Engineer: The target is the LPP20 lipoprotein from Marinobacter, possibly just one domain of it.

Its sequence is: MLKRSLSTATILTVLAGLAACSSRGTIESDMGVAGAPDWVNKGTQAVDNDGRYIQGVAYAPPLNDQSLQTSTADSRARAEVARVVSSYVDSTLSDYSSSAGDSSASSIEQTLISSTRTALNGVKIKARWKDSNTGNVYSFAEMDMEALDDSIRTASKLSENFKAFYTSNTNVNFERFVQGQE

The starting design is a 93-residue minibinder: HQSVAETFLELAQDYLFVFLFDARGEDGEGEAEGDDDEQLDALLEAYPASREVAEELEDYRERFLRAATSEEDREEIREYRRAFRRQAREVLQ

Backbone model:
Amino acid sequence: MLKRSLSTATILTVLAGLAACSSRGTIESDMGVAGAPDWVNKGTQAVDNDGRYIQGVAYAPPLNDQSLQTSTADSRARAEVARVVSSYVDSTLSDYSSSAGDSSASSIEQTLISSTRTALNGVKIKARWKDSNTGNVYSFAEMDMEALDDSIRTASKLSENFKAFYTSNTNVNFERFVQGQE
Amino acid sequence: HQSVAETFLELAQDYLFVFLFDARGEDGEGEAEGDDDEQLDALLEAYPASREVAEELEDYRERFLRAATSEEDREEIREYRRAFRRQAREVLQ
């Protein structure tokens, strides 16, 4: 009972610290890589244009092991997606807690994280590109937000109130999240 | 110009992020006792939690050790958890 609050606070503090210390190294304005596909220069983002997507972009330098370089870039790109969707989940949970009160949030958080992990397991690498000038290999990972929506819809342990909130606000919540990223 | 050690540390940090995200979805019974430093120690002792993730990360560590060209880089790769502990403690301040 009491320890749940302490564990949650500690986990949130460590996650916030790791996110704050992230040196993914690229702001969109700093990603001008000559000759690169557009997704390299746009970088990690959430988009709400022709569908709702979270895109992760990362690279690995030459490592004298092409298989290692490629798998490293892929893993880092997937982690970029995980960071963005984690932020979206946090925002969604915060919005629901404001509307429903605090007592229901903790049980929903546990199941929502599990649903999010299920959606993350389905993220695929859509493209790779090697910068011939540096030898860096870039990977592009993308989550279609329908995958998260489906995981939430089918989660038997999520409350019907939360599912109704999520379903009714899916597009507005994501659009607001995208705009809040700048 | 990112070094071999920096590349591995960031990859391992990505695995740590996923581990910590998953930990939010688990019931922490009785293991959350103590101050922030004690709780951080407990979390880092559990990392990485899954045998599959631990094997993946160990395979990466061995391959990065072979790719490294300096003993300083190798030491950073060997002792990567030390860097995590230091980074996390600075955030907790």

What does the site look like?

Analyst: It is mostly helical. A target loop carrying P61 and L63 leads into a helical surface from S67 to D90, and another stretch contributes E109 to L120. The binder meets them mainly with helices 1 and 3. All structures and effects on binding here are computed by a prediction model, and none is measured in a laboratory.

Engineer: The first step combines G25S, E29N, Y60I and A67V. How does it fare?

Analyst: It ranks worse than the start, which remains the incumbent, the best design so far. On binder helix 3, Y60 lies against the target's L68 and S71 and hydrogen-bonds to S71 and S75. Isoleucine keeps none of this, and the binder moves, though its new V67 reaches target L68. Losing the ring is a plausible cause, but it isn't isolated.

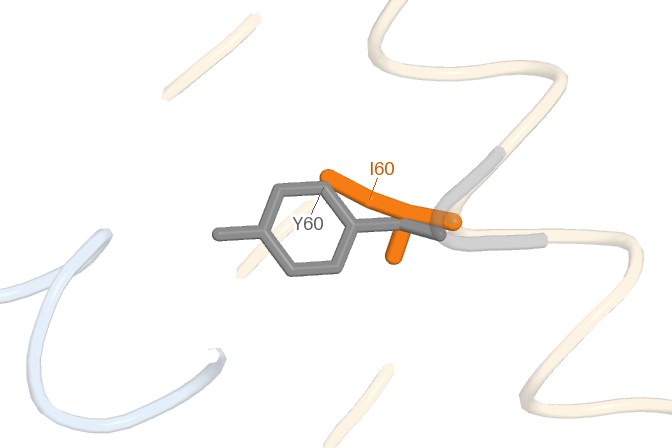
Y60I is shown with the old binder laid onto the new pose, the old side chain gray and the new orange, with no target residue (blue in other close-ups) near enough to draw. The close-ups each come from a single predicted structure, whose polar contacts are dashed; a bond that most other predictions lack is treated as absent in the text.

Engineer: What about L20A, A32E, L43E and Y60P?

Analyst: That design is far less likely to bind, by the model. Binder position 60 again loses its contacts, and proline probably disturbs helix 3. The binder's L20 also gives up the target's V14 and L15, and its A32 gives up K3, L6 and S7, so the blame may be shared.

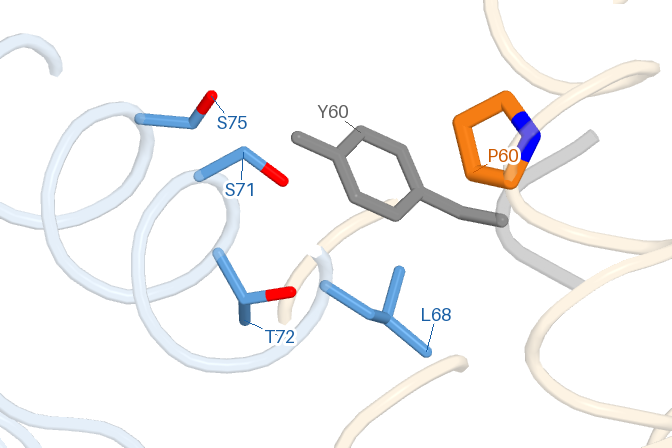
Y60P is shown with target residues L68, S71, T72 and S75.

Engineer: And E90A, in helix 4?

Analyst: It is predicted to be neutral and isn't kept. Neither side chain has a lasting contact with the target.

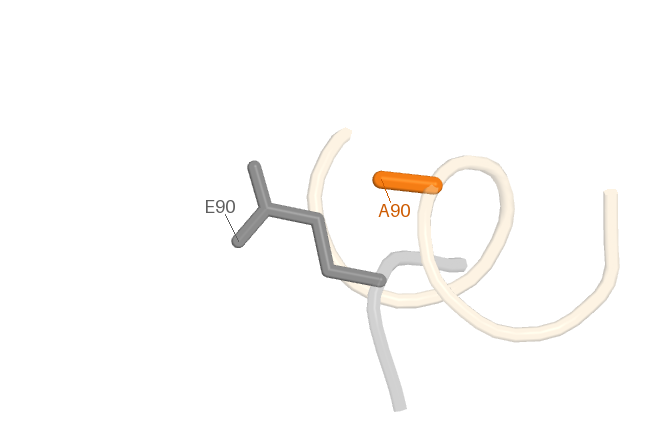
E90A is shown, with no target residue near enough to draw.

Engineer: How do E10K, L11F, L16Y and G30A do together?

Analyst: They come out behind in the prediction. The binder's E10, on helix 1, forms a salt bridge with target R76, and lysine puts a positive charge beside that arginine instead. Binder F11 gains contact with the target's T72 and S75, and A30 makes a backbone hydrogen bond to target L6, while position 16 loses target L18. The charge reversal is a likely culprit, though not a proven one.

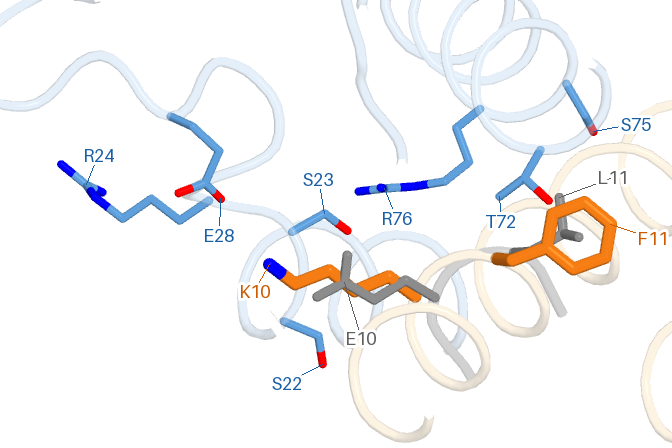
E10K and L11F are shown with target residues including S23, T72, S75 and R76.

Engineer: What happens with V18L, L20Q, F21L and Y60F?

Analyst: The design ranks better and becomes the incumbent, carrying all four forward. Binder F60 lacks tyrosine's hydrogen bonds, but its ring rests against the target's L68, S71, T72 and S75, which suggests the ring matters more than the hydroxyl. On helix 1, position 21 trades the target's S86 and T116 for R117 while keeping I113, position 20 moves from target V14 and L15 to L12, and position 18 stays peripheral. As the binder resettles, its Y15 gains a hydrogen bond to target S75. No single substitution can take the credit.

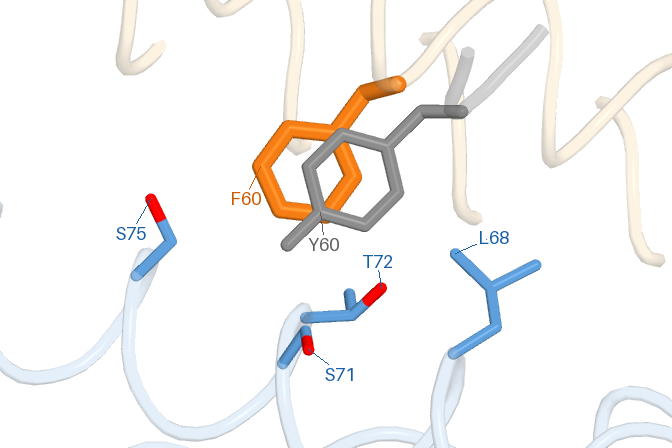
Y60F is shown with target residues L68, S71, T72 and S75.

Engineer: What does Q39H do, in helix 2?

Analyst: It ranks level with the incumbent, which stays. Histidine drops glutamine's contact with target L6, so that contact seems dispensable.

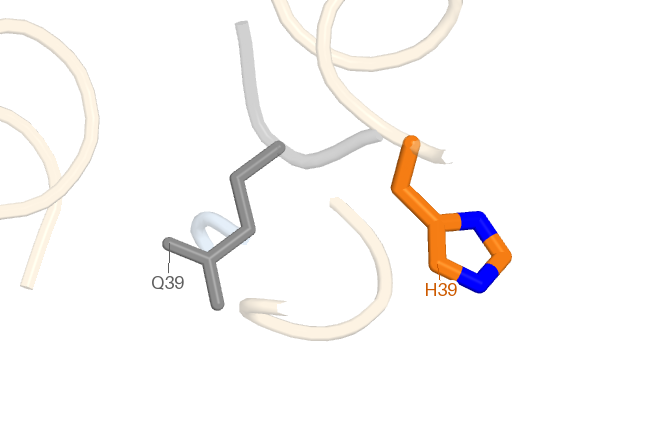
Q39H is shown with the old binder laid onto the new pose and no target residue near enough to draw.

Engineer: And L92E, in helix 4?

Analyst: It is expected neither to help nor to hurt, and is set aside. Leucine touches target V14 and glutamate doesn't, another hint that the target's N-terminal stretch contributes little.

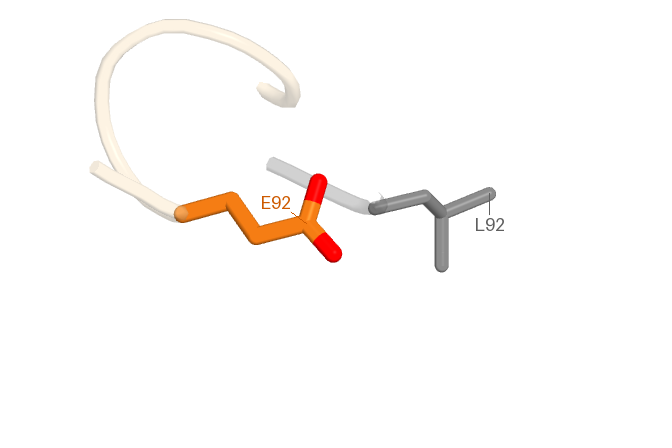
L92E is shown with the old binder laid onto the new pose and no target residue within drawing range.

Engineer: How about V4I, early in helix 1?

Analyst: The prediction is a tie, so valine stays. The extra carbon turns a glancing contact with target L63 into a fuller one, with no evident benefit.

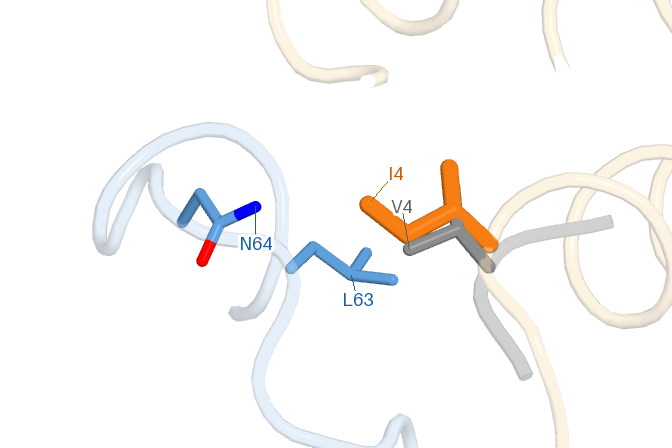
V4I is shown with target residues L63 and N64.

Engineer: The next step has D22L, D27E, E29N and E31D. What is the result?

Analyst: Together they are predicted to be neutral, and none is kept. The binder's D22, on helix 1, forms a salt bridge with target R117, whereas leucine simply leans against that arginine. The three loop positions have little contact before or after. The salt bridge appears not to be essential.

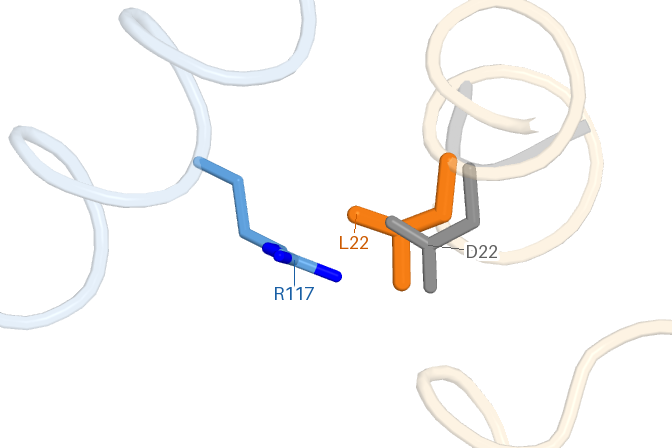
D22L is shown with target residue R117.

Engineer: What about L11Y?

Analyst: It ranks far worse. Leucine on binder helix 1 only grazes the target's T72, S75 and R76. Tyrosine settles against S75, while the binder's Y15 loses its hydrogen bond to that serine and its L16 and Q20 lose contacts too. A bulky ring may crowd this spot, which would also fit the poorer step containing L11F.

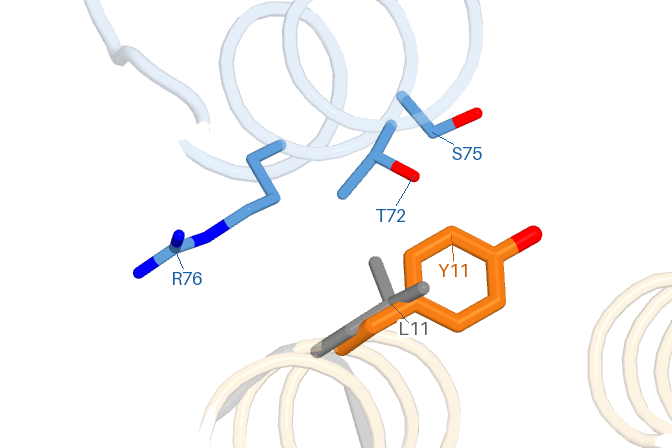
L11Y is shown with target residues T72, S75 and R76.

Engineer: And Q20N, further along that helix?

Analyst: The design is about as likely to bind, by the model, so glutamine stays. The shorter amide no longer reaches target L12, apparently at little cost.

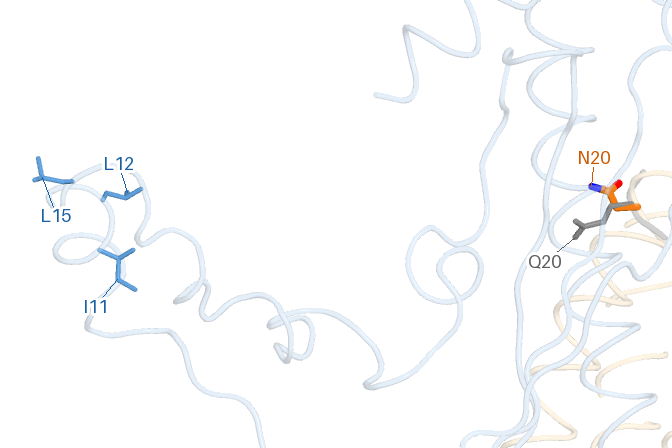
Q20N is shown with target residues I11, L12 and L15.

Engineer: What does D22T do?

Analyst: It comes out ahead in the prediction and joins the incumbent. A hydrogen bond to target R117 replaces the salt bridge. The binder also repositions, bringing its L11 against target T72 and its L21 against target S86. Since the step with leucine here was neutral, removing the charge may not be the whole story. Perhaps a small, uncharged polar group holds the arginine while letting helix 1 seat better.

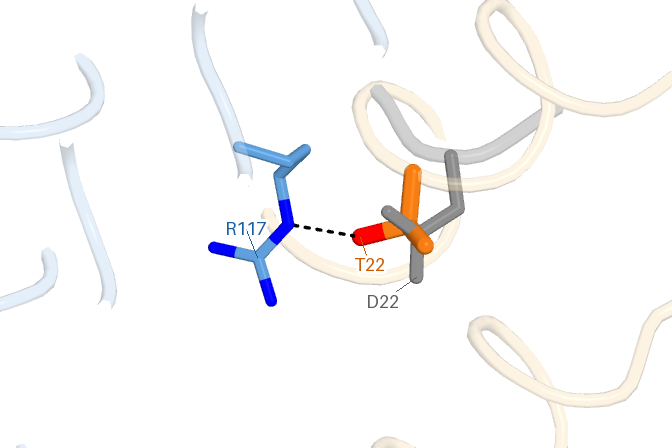
D22T is shown with target residue R117.

Engineer: How does T7S fare, in helix 1?

Analyst: It ranks about the same and isn't adopted. Threonine touches the target's P61 and L63, while serine, a methyl group smaller, keeps only P61.

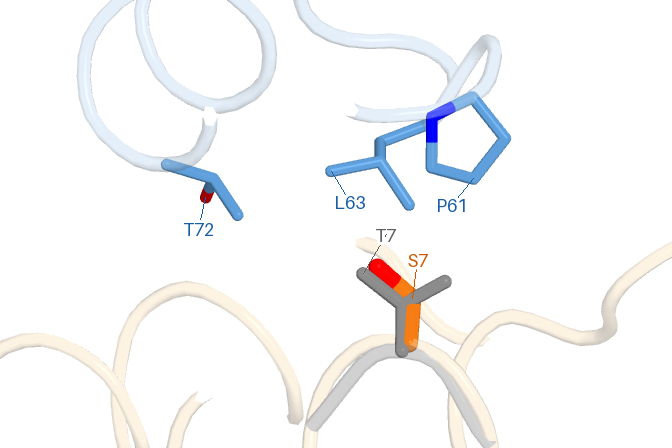
T7S is shown with target residues P61, L63 and T72.

Engineer: And Y47R?

Analyst: That substitution is predicted to be neutral, leaving the incumbent unchanged. This binder loop position doesn't engage the target with either side chain.

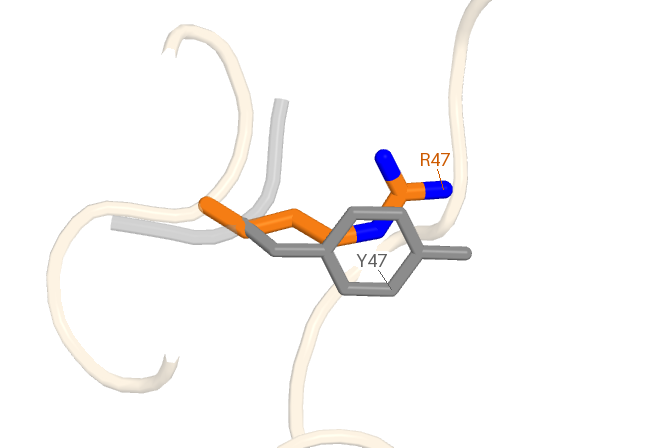
Y47R is shown, with no target residue near enough to draw.

Engineer: What comes of L18R, R24A, D27E and E75R?

Analyst: The set is expected to hurt. On binder helix 1, R24 forms salt bridges with the target's D90 and E109, and alanine retains only the contact with I113. Position 18 loses target A79, and the binder's D14 loses its bridge to target R76. Binder E27 gains a bridge to target K157, while position 75 stays clear of the interface. The losses along helix 1 probably outweigh that gain, though their shares can't be separated.

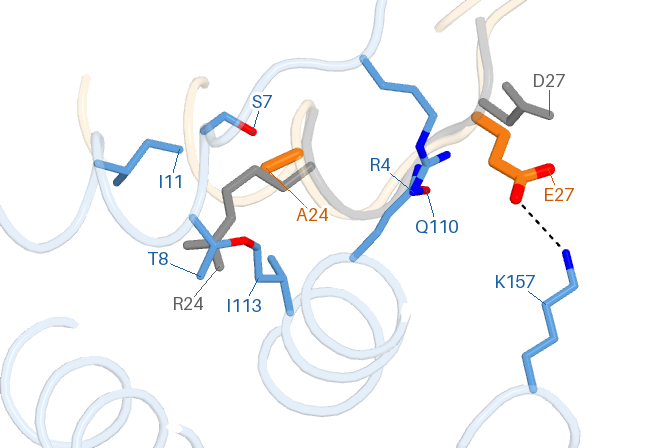
R24A and D27E are shown with the old binder laid onto the new pose and target residues including Q110, I113 and K157.

Engineer: How about H1Q, Y15M, L18V and E33D?

Analyst: They come out even in the prediction and aren't carried forward. Methionine gives up binder Y15's hydrogen bond to target S75, so losing that bond alone is unlikely to explain L11Y. Valine covers target A79 as leucine does, position 1 loosens from target P62, and position 33 remains out of contact.

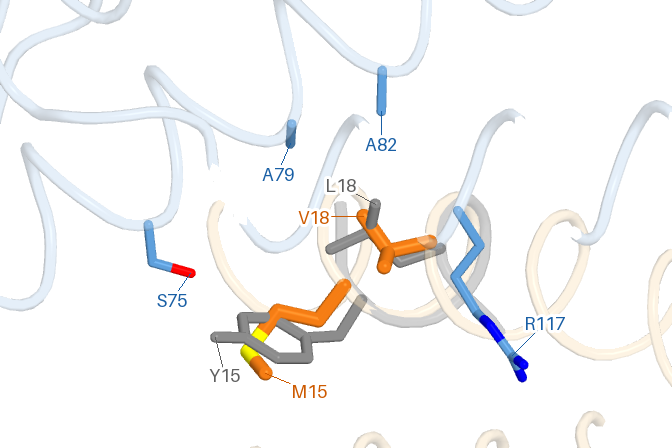
L18V and Y15M are shown with target residues S75, A79, A82 and R117.

Engineer: What about Q2Y, F17D, R24T and R63T?

Analyst: They are predicted to be strongly deleterious. Binder position 24 again loses its bridges to the target's D90 and E109. On helix 3, T63 still touches target L68 but lacks arginine's hydrogen bonds to S67. Binder D17 exchanges a ring lying against the target's A82 and R83 for a salt bridge to R83, and binder Y2 gains the target's P61 and P62. Several anchors seem to go at once, and none can be singled out.

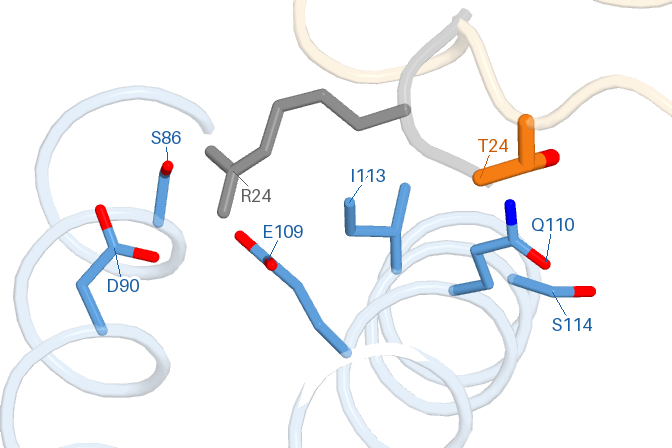
R24T is shown with target residues including D90, E109, Q110 and I113.

Engineer: And F17M?

Analyst: It ranks alongside the incumbent, so phenylalanine stays. Methionine keeps target R83 and touches A79 in place of A82, suggesting that a flexible nonpolar chain can stand in for this ring.

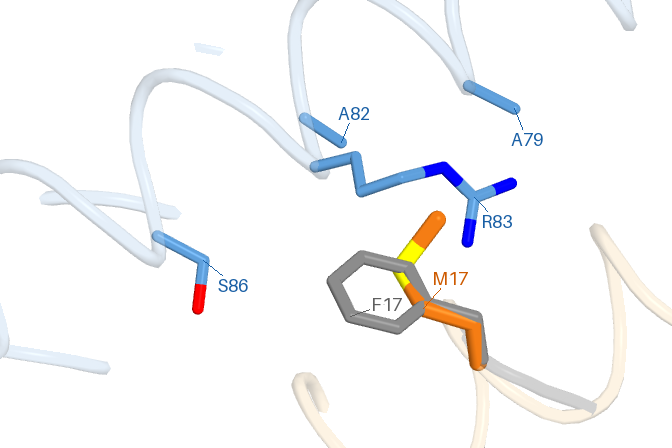
F17M is shown with target residues A79, A82, R83 and S86.

Engineer: Which design is best overall?

Analyst: The one carrying V18L, L20Q, F21L, D22T and Y60F. It ranks far better than the start, and its interface is predicted with confidence.

Its sequence is: HQSVAETFLELAQDYLFLFQLTARGEDGEGEAEGDDDEQLDALLEAYPASREVAEELEDFRERFLRAATSEEDREEIREYRRAFRRQAREVLQ

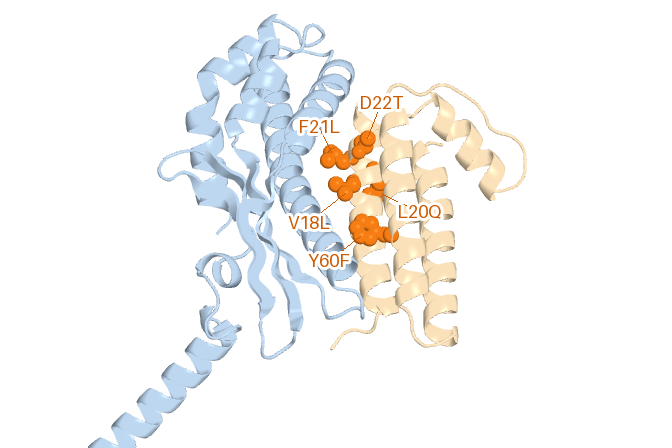
The whole final complex is shown with the target pale blue, the binder pale orange and the side chains that differ from the start as orange spheres.

Engineer: So what does this target want from a binder?

Analyst: The predictions favor a helix 1 that matches the target's charges. The binder's acidic E10 and D14 face the target's R76 and R83, and its R24 faces the target's D90 and E109. Between them go nonpolar side chains: leucine at 11 against target T72, phenylalanine or methionine at 17 against target R83, leucine or valine at 18 over target A79, and leucine at 21 against target I113. Threonine at 22, hydrogen-bonded to target R117, is the only substitution predicted to help on its own. On helix 3, the predictions favor phenylalanine at 60 over the target's L68 to S75 patch, with binder F64 beside it and binder R63 hydrogen-bonded to target S67.

They argue most directly against tyrosine at binder position 11. With less certainty, because those substitutions come in groups, they also disfavor lysine at 10, arginine at 18, losing the arginine at 24, and isoleucine or proline at 60. Changes away from the interface, or to individual contacts with the target's N-terminal stretch, are expected to make little difference.